A tryptophan, the only one in the binding site, stands at the edge of a helical surface lined with small and aliphatic side chains and bordered by acidic residues and a long loop. That surface belongs to the target, a DUF892 family protein from Verrucomicrobiota.

Target sequence: MSNQNLTTYLKDHHAGSVAALELVDHLIETFEGKSLEQFFENLRKEIDADQRSLQELIKKVDAKESAVRKAGAWMAEKFARMKVRVSDSEKDQMGLLDALEALLIGITGKEALWSALEAASENVASLRGVDYARLQQRAREQCDLVDAKRLESAREVFKTERT

The binder is a 90-residue miniprotein that meets it with two helices.

Starting sequence: SNEDEIARLDNQILRVLALIIKTWWAYRGTVAKIVKSVAKQAEEQGMSPEEARARENELIAEAEGIYGPIIAALMEQARELKAEYAARKQ

Modelled complex:
């Protein structure tokens, strides 16, 4: 029972990281040949490394690895096929700002993940042997980089064009 | 023009993917609040661990019923937009 809660917690965070990598992959394509491409390529590498660390923990906690590799499918299966459509305005240019905010939220959640696992490792042997302090620092560094770009985007997208 | 439409689709894809992430984390935040609320209720009302877990599961299932359809619809919208985007880039 306690292992089932921990397994679900880890897999939920893994699903979030899959969504984050999908978003970053599209951002890399969006900014191909532009200065932000390098930023998102570097960020992708860091998020991917942290996802691998999480996958190793999931293997230690849960022998059933199929759920890790199918995080996107797990997310879809969990929430059933309802035909509900949500539309945003096509006229705004909020895509980059929205994306950077979503990444910031996800990376903040990743920092919270590592701190929770560090605390749990006092009583859960399968969580030991991981440098959670380093992982937390990595998440904070990623947050700082993303937040700086988010503020730059906000300054640009909310400019008044009426003159 | 085709270039203008590609740019429009690109912006829409970013917004939908961002909403999937934001909605997923809103769901996670709701679950965390449920766990905290039930733990407080159990302490105040003397609920057994089994009663508290059952109440927790009931409330989490309700949250899944709210957030699940939204995420599924956004995932389908992203798939459709990416297909259109790819077709125009050819």
């Amino acid at each position: 029972m306690s292992n089932q809660n921990l397994t679900t917690y880890l897999k939920d965070h893994h699903a979030g990281s899959v969504a984050a990598l999908e978003l970053v992959d599209h951002l890399i394509e969006t900014f191909e040949g532009k200065s932000l491409e390098q930023f998102f390529e570097n960020l992708r590498k860091e998020i991917d490394a942290d996802q691998r660390s999480l996958q190793e923990l999931i293997k230690k906690v849960d022998a059933k690895e199929s759920a890790v590799r199918k995080a996107g499918a797990w997310m879809a299966e969990k929430f059933a096929r309802m035909k509900v459509r949500v539309s945003d305005s096509e006229k705004d240019q909020m895509g980059l700002l929205d994306a950077l905010e979503a990444l910031l939220i996800g990376i903040t959640g990743k920092e919270a993940l590592w701190s929770a696992l560090e605390a749990a490792s006092e009583n859960v042997a399968s969580l030991r042997g991981v440098d959670y302090a380093r992982l937390q620092q990595r998440a904070r560094e990623q947050c700082d980089l993303v937040d700086a770009k988010r503020l730059e985007s906000a300054r640009e997208v909310f400019k008044t064009e009426r003159t | 023009s085709n270039e203008d439409e590609i740019a429009r689709l690109d912006n829409q894809i970013l917004r939908v993917l961002a909403l999937i992430i934001k909605t997923w984390w809103a769901y996670r935040g709701t679950v965390a609040k449920i766990v905290k609320s039930v733990a407080k209720q159990a302490e105040e009302q003397g609920m057994s661990p089994e009663e508290a877990r059952a109440r927790e599961n009931e409330l989490i299932a309700e949250a899944e019923g709210i957030y699940g359809p939204i995420i599924a619809a956004l995932m389908e919208q992203a798939r459709e937009l990416k297909a259109e985007y790819a077709a125009r880039k050819q």

Nothing here is measured in a laboratory: the structures are predicted, and every effect is judged from the computed interface. Each round alters the incumbent, the best design so far. Target residues are labelled as such, and all others belong to the binder.

Round 1 tries R15->Y/K22->Y/A73->F/L74->I, and predicted affinity falls sharply. On helix 1, R15 forms salt bridges with target D92 and D98, and K22 with target D98 and E101. The tyrosines lose these pairings, although Y22 still rests against target A102 and I105. On helix 2, F73 and I74 meet target K83 and M82, and the binder shifts. Removing positive charge beside an acidic patch is a plausible cost, but no substitution is isolated.

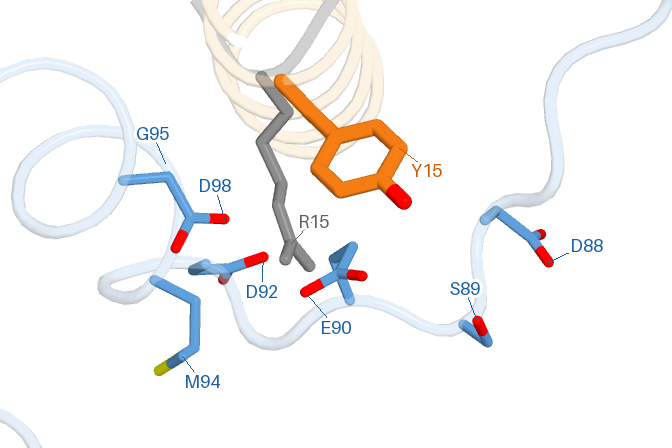
R15->Y near target D92, M94 and D98, with the old side chain gray, the new one orange and target residues blue. Only one of the repeated predictions is pictured each time, with dashes for its possible hydrogen bonds; the discussion ignores those that don't recur across predictions.

Round 2 makes R28->Y alone, which is predicted to be highly damaging. R28, on helix 1, forms a salt bridge with target D12. Tyrosine lies against target Y9 and D12 but carries no charge, suggesting that aromatic packing cannot replace the ion pair here.

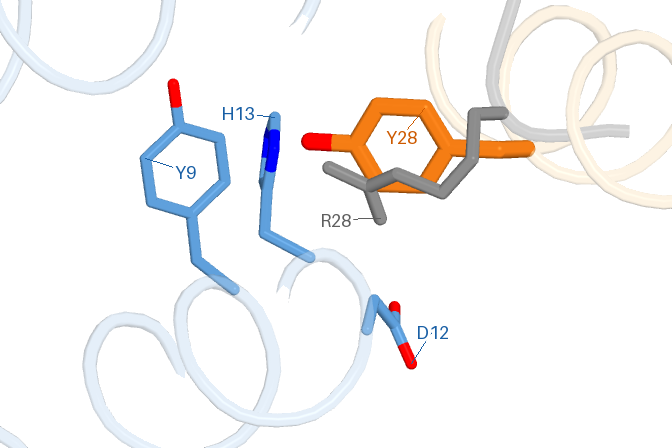
R28->Y beside target Y9, D12 and H13.

In round 3, N11->F/R15->N/W25->Y/G68->L has a negative predicted effect. On helix 1, N11 hydrogen-bonds to the backbone of target D92 and G95, whereas phenylalanine can only lean on target T30. N15 loses the arginine's salt bridges, and Y25 exchanges target H13 and G109 for target G16. On helix 2, L68 adds packing against target K78 and F79, apparently too little to offset the losses.

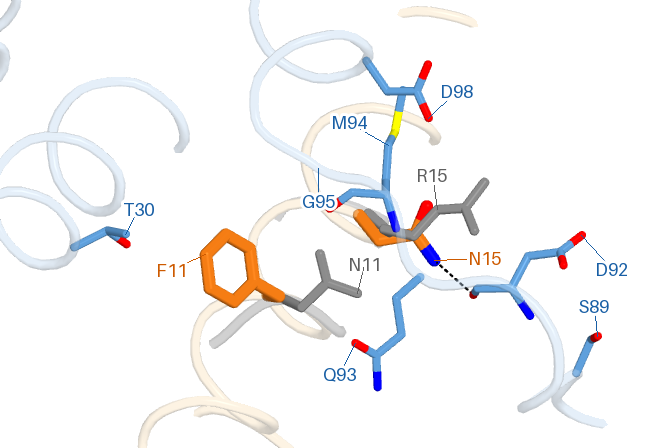
R15->N and N11->F with target T30, D92, G95 and D98.

Round 4 introduces L74->F, which is predicted to be neutral. The leucine has no lasting contact with the target, while the larger ring reaches target V84 in the loop. The binder also moves, and Y27 and E64 lose touch with target F79, so gains and losses may cancel. The starting design remains the incumbent.

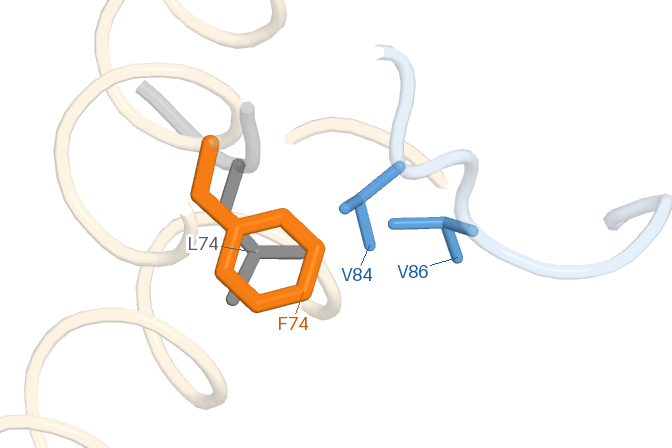
L74->F next to target V84 and V86.

E64->R, in round 5, is predicted to be tolerated but brings no gain, and it is not kept. Either side chain at this helix 2 position lies against target F79. Arginine also puts its charge near target K78, where repulsion could limit any benefit.

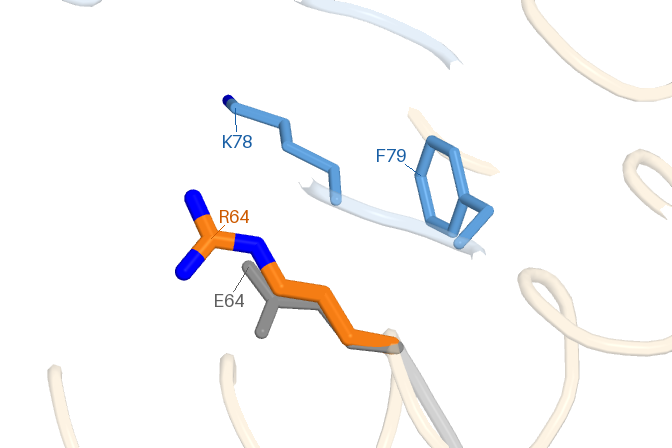
E64->R alongside target K78 and F79.

Round 6 combines L17->F/I21->F/W24->L/R28->E and is expected to reduce affinity greatly. The binder can no longer be placed reliably, so only the old contacts offer clues. Along helix 1, L17 and I21 fit against target L23, with I21 also reaching target A19 and A102, while W24 hydrogen-bonds to the backbone of target D12. Phenylalanines may crowd that surface, leucine cannot donate the indole's hydrogen bond, and E28 would face an aspartate.

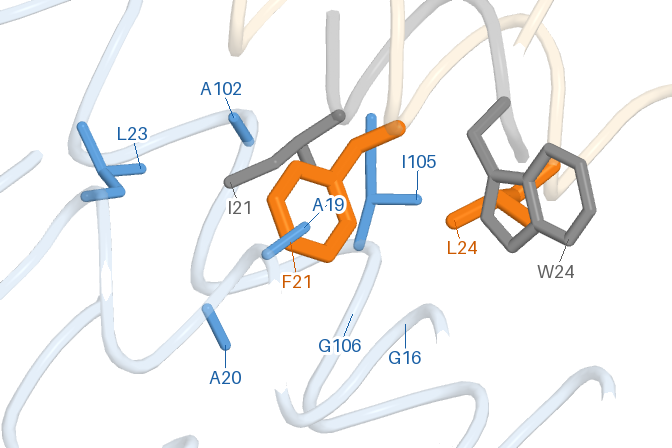
I21->F and W24->L with target G16, A19, L23 and A102.

With L14->W/E64->Q/A72->Q/Q77->R in round 7, the predicted effect is strongly negative. Again no dependable binding geometry emerges. In the incumbent, L14 of helix 1 sits among target H26, L27 and G95, and Q77 of helix 2 hydrogen-bonds to the backbone of target V86. Tryptophan may be too large for the leucine's place, though any of the substitutions could contribute.

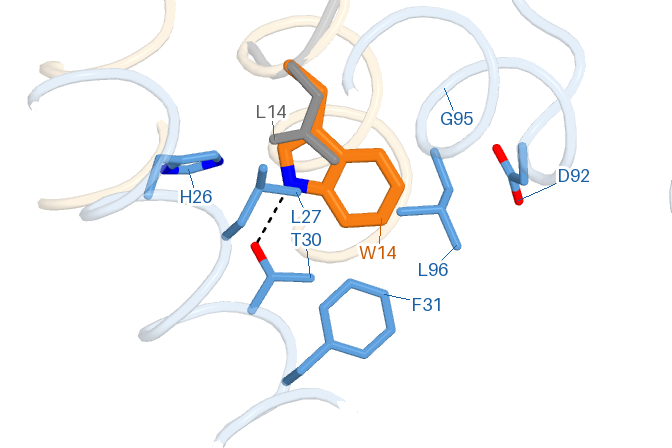
L14->W among target H26, L27, T30 and G95.

Round 8 tests L14->M/R15->Q/E64->K/I71->L, and predicted affinity is about unchanged. Flexible M14 stays against target L27 and G95 and adds target T30 and L96. Q15 gives up the salt bridges and meets target V86, while K64 and L71 leave target F79 for target W74 and M75. The charge at position 15 thus seems dispensable in this shifted arrangement, perhaps because new packing compensates. The incumbent stands.

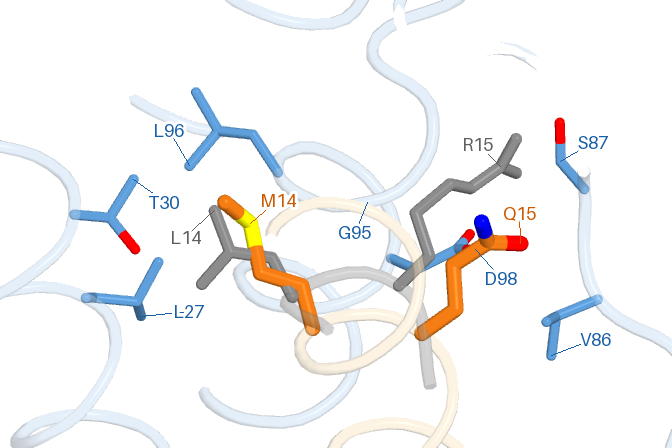
L14->M and R15->Q near target L27, T30, V86 and G95.

Round 9 brings L14->F/L17->E/R28->Y/E64->R, a set predicted to be severely deleterious. The modelled complex is too uncertain to show new contacts. R28->Y was already costly alone, whereas E64->R was neutral. Placing a carboxylate where L17 touches the hydrophobic target L23 probably adds a further penalty.

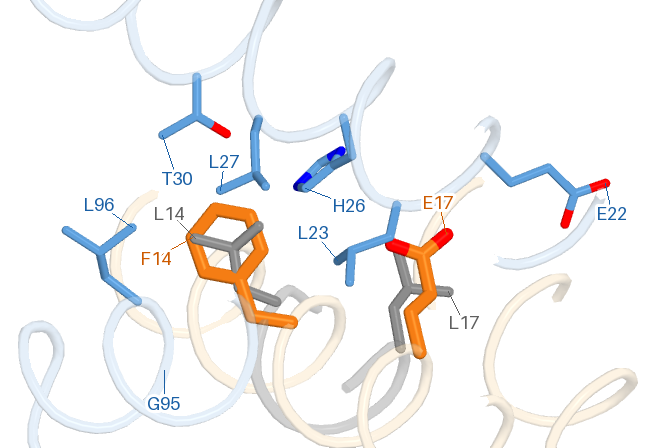
L14->F and L17->E with target E22, L23, H26 and L27.

In round 10, K22->W is expected to reduce affinity. Tryptophan covers target E101, A102 and I105 just as lysine does, but cannot form the salt bridges to target D98 and E101. Nearby, R15 gains a bridge to target E90 while losing packing against target D92 and M94. Covering this patch appears to be worth less without a complementary charge.

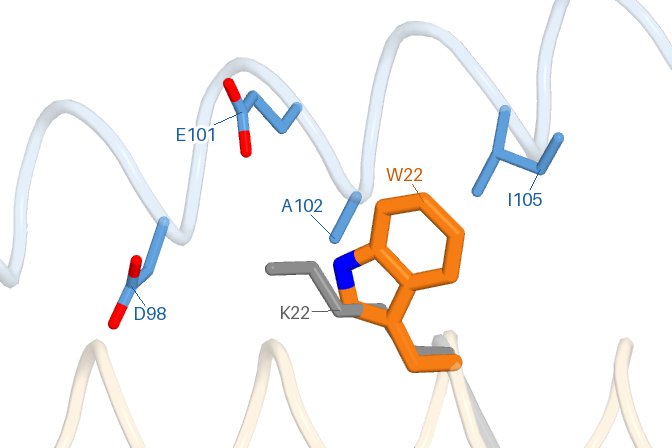
K22->W facing target D98, E101, A102 and I105.

Round 11 takes E64->Q by itself, and predicted affinity rises. The side chain moves from target F79 to target W74, the site's tryptophan. P69 picks up target F79 and V16 meets target V86, although E80 loses its salt bridge to target R85. A neutral amide may suit this aromatic neighbourhood better than either charge, since arginine brought no gain, nor did the set containing lysine. Q64 was also present in round 7, which shows how companions can mask a useful substitution. This design becomes the incumbent.

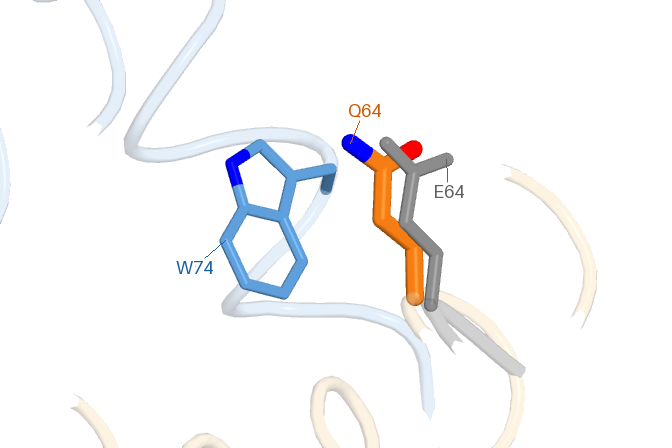
E64->Q beside target W74, with the old binder superimposed on the new pose.

Round 12 applies V16->T/R53->Q/E56->Q/A73->G, which is predicted to be advantageous. On helix 2, R53 has no stable partner, but Q53 hydrogen-bonds to target N5, and Q56 preserves the glutamate's bond to the same residue. T16 and G73 loosen their contacts with target V86 and M82. Meanwhile N57 gains a hydrogen bond to target Q4, A72 meets target R81, and the P69 backbone bonds to that of target M82. The added polar contacts may explain the gain, but the credit belongs to the set, and all four substitutions join Q64 in the incumbent.

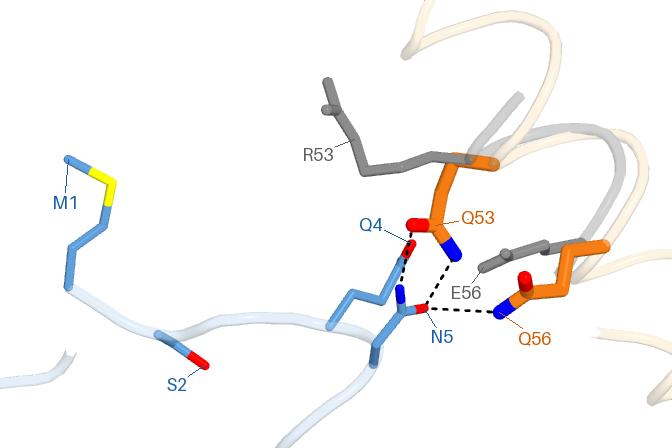
R53->Q and E56->Q near target Q4 and N5.

For round 13, R8->Q/L14->E/R15->T/Q53->K gives a steep fall in predicted affinity. Q8 loses a salt bridge to target D88, T15 loses those to target D92 and D98, and K53 abandons target N5. E14 finds a hydrogen bond to target T30, but brings a charge against target L27. The binder shifts, plausibly because helix 1 has become much more negative opposite an acidic region.

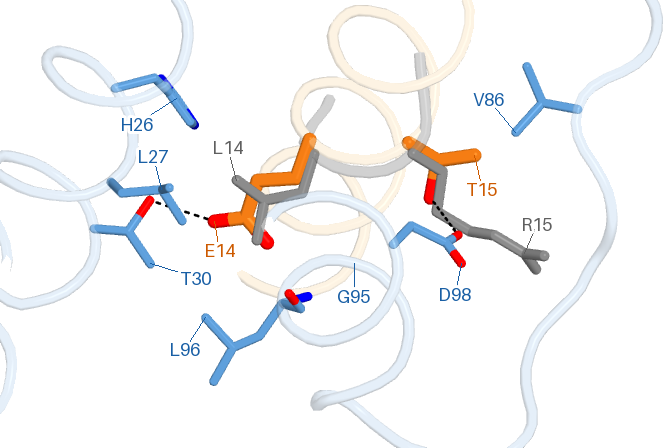
L14->E and R15->T with target L27, T30, G95 and D98.

Round 14 examines Q12->T/K22->L/Q56->N/P69->Y, and the predicted effect is negative. L22 forfeits the salt bridge to target E101, and the shorter N56 hardly reaches target N5. Y69 spreads over target F79, A80 and R81, with a hydrogen bond to the backbone of target R81 in place of the one to target M82. T12 gains a bond to target D88, yet the new contacts seem not to repay those surrendered.

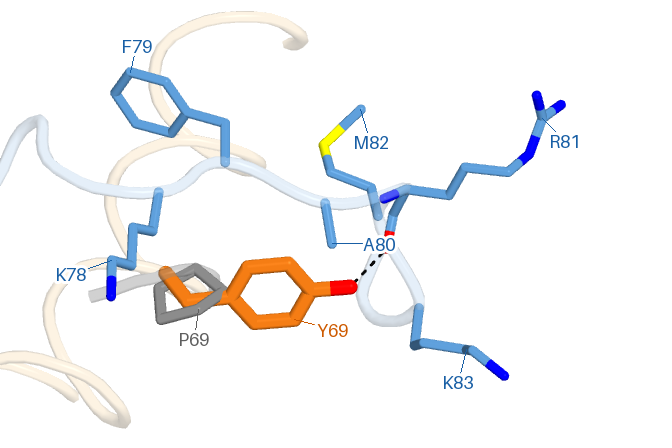
P69->Y against target F79, A80, R81 and M82.

I13->Q/T16->Y/K22->F/I70->L, in round 15, is predicted to be very damaging. Q13 and L70 keep their partners, target H26 and M82, and Y16 adds hydrogen bonds to the backbone of target V84 and V86. However, F22 touches target E101 without pairing with its charge, and Y85 of helix 2 loses target H26 and E29. These contacts only partly explain so large a drop.

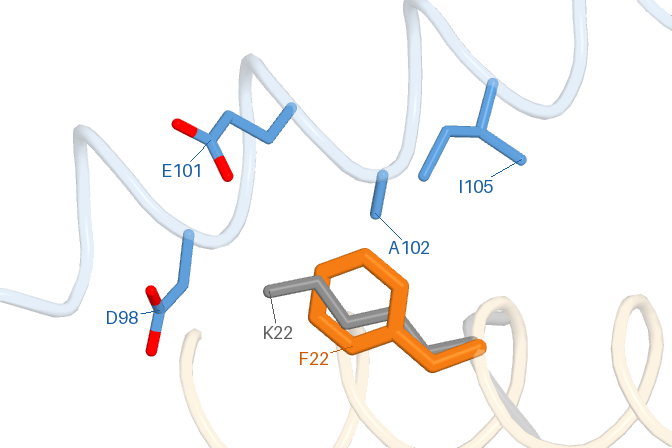
K22->F beside target D98, E101, A102 and I105.

Round 16 makes the single substitution Y27->W, and predicted affinity falls a long way. In the incumbent, Y27 of helix 1 hydrogen-bonds to target D12 and lies against target W74. Tryptophan lacks the hydroxyl and settles on target F79 instead. Neighbouring W24 also rearranges, losing its bond to the backbone of target D12 and its contact with target H13 and G16. Tyrosine therefore seems to help seat this part of the helix in a way the larger ring does not.

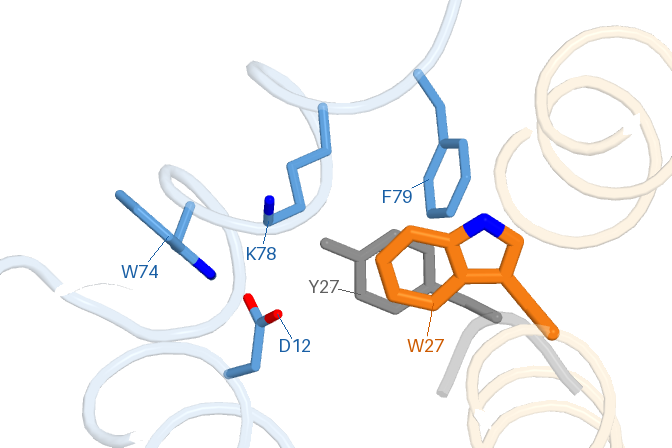
Y27->W with target D12, W74 and F79.

Round 17 tries K22->R/Y27->I/N57->Q/Q77->V, which is expected to reduce affinity markedly. R22 retains the salt bridge to target E101, making it a less likely cause, and V77 meets target V84. I27 leaves target D12 and W74, Q57 loses target Q4, and W24 again slips off target H13 and G16. The resemblance to round 16 points toward position 27, without isolating it.

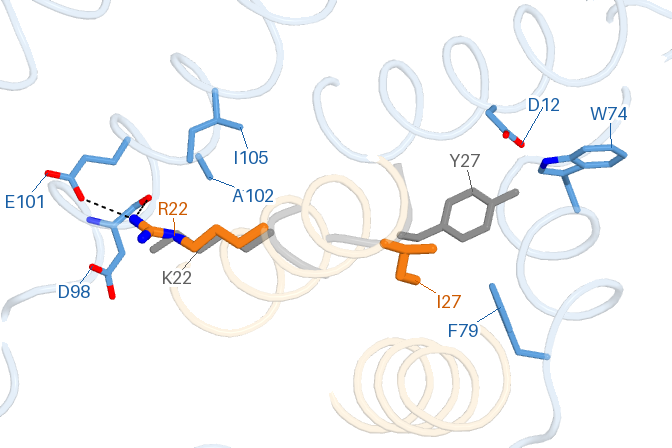
K22->R and Y27->I near target D12, W74, F79 and E101.

In round 18, R8->N/L19->W/K22->M/Y27->V is predicted to be strongly deleterious. N8 and M22 give up the salt bridges to target D88 and E101, while bulky W19 only grazes the target. V27 makes no lasting contact, and W24 loses target H13 and G16, as it has with every replacement of Y27. Lost charge pairing and the missing tyrosine probably both contribute.

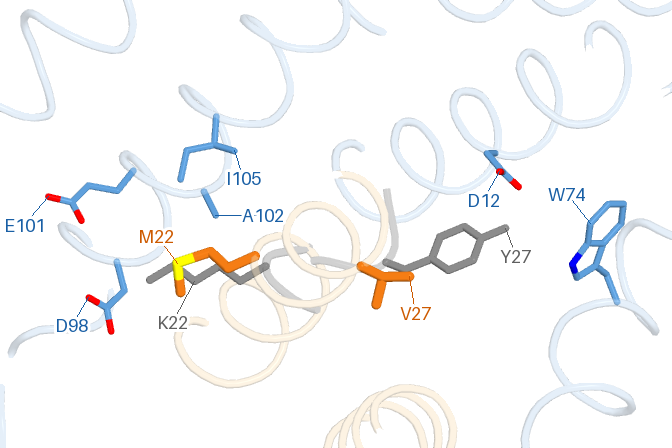
K22->M and Y27->V with target D12, W74, E101 and I105.

The best design overall is the incumbent from round 12, carrying V16->T/R53->Q/E56->Q/E64->Q/A73->G. Its predicted affinity is far above that of the starting design, and its interface is modelled with confidence.

Final sequence: SNEDEIARLDNQILRTLALIIKTWWAYRGTVAKIVKSVAKQAEEQGMSPEEAQARQNELIAEAQGIYGPIIAGLMEQARELKAEYAARKQ

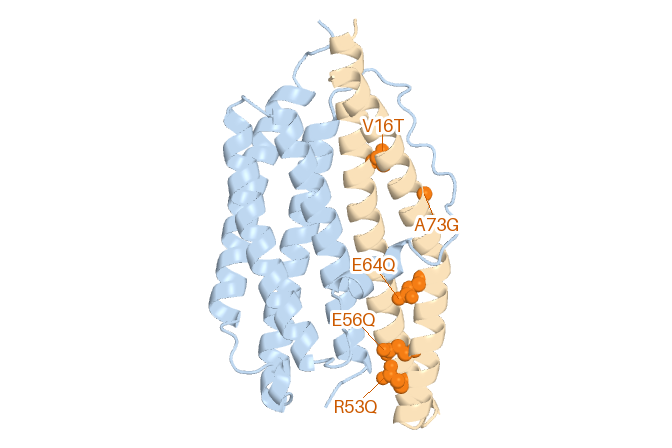
The whole final complex, with the target pale blue, the binder pale orange and the side chains that differ from the start as orange spheres.

Against this target, the predictions favor a first helix with aliphatic side chains at positions 14, 17 and 21, lying over target L23, H26, L27 and A102. Methionine at 14 is tolerated in one combination, while every set placing aromatic or acidic residues in this strip fares poorly. At one end, W24, Y27 and R28 converge on target D12, and single substitutions give the clearest support for keeping that tyrosine and arginine. Along the acidic border, the models prefer a positive charge at 22, facing target E101, to a hydrophobic side chain. R8 and R15 also pair with target aspartates, though the evidence for them is less direct and R15 can be replaced in at least one setting.

On the second helix, the predictions favor neutral amides: glutamine at 64 against target W74 and, as a group, Q53, Q56 and N57 beside target Q4 and N5. They discourage trading a salt bridge or a well-placed hydrogen bond for bulk, since no round that introduces an aromatic side chain raises predicted affinity.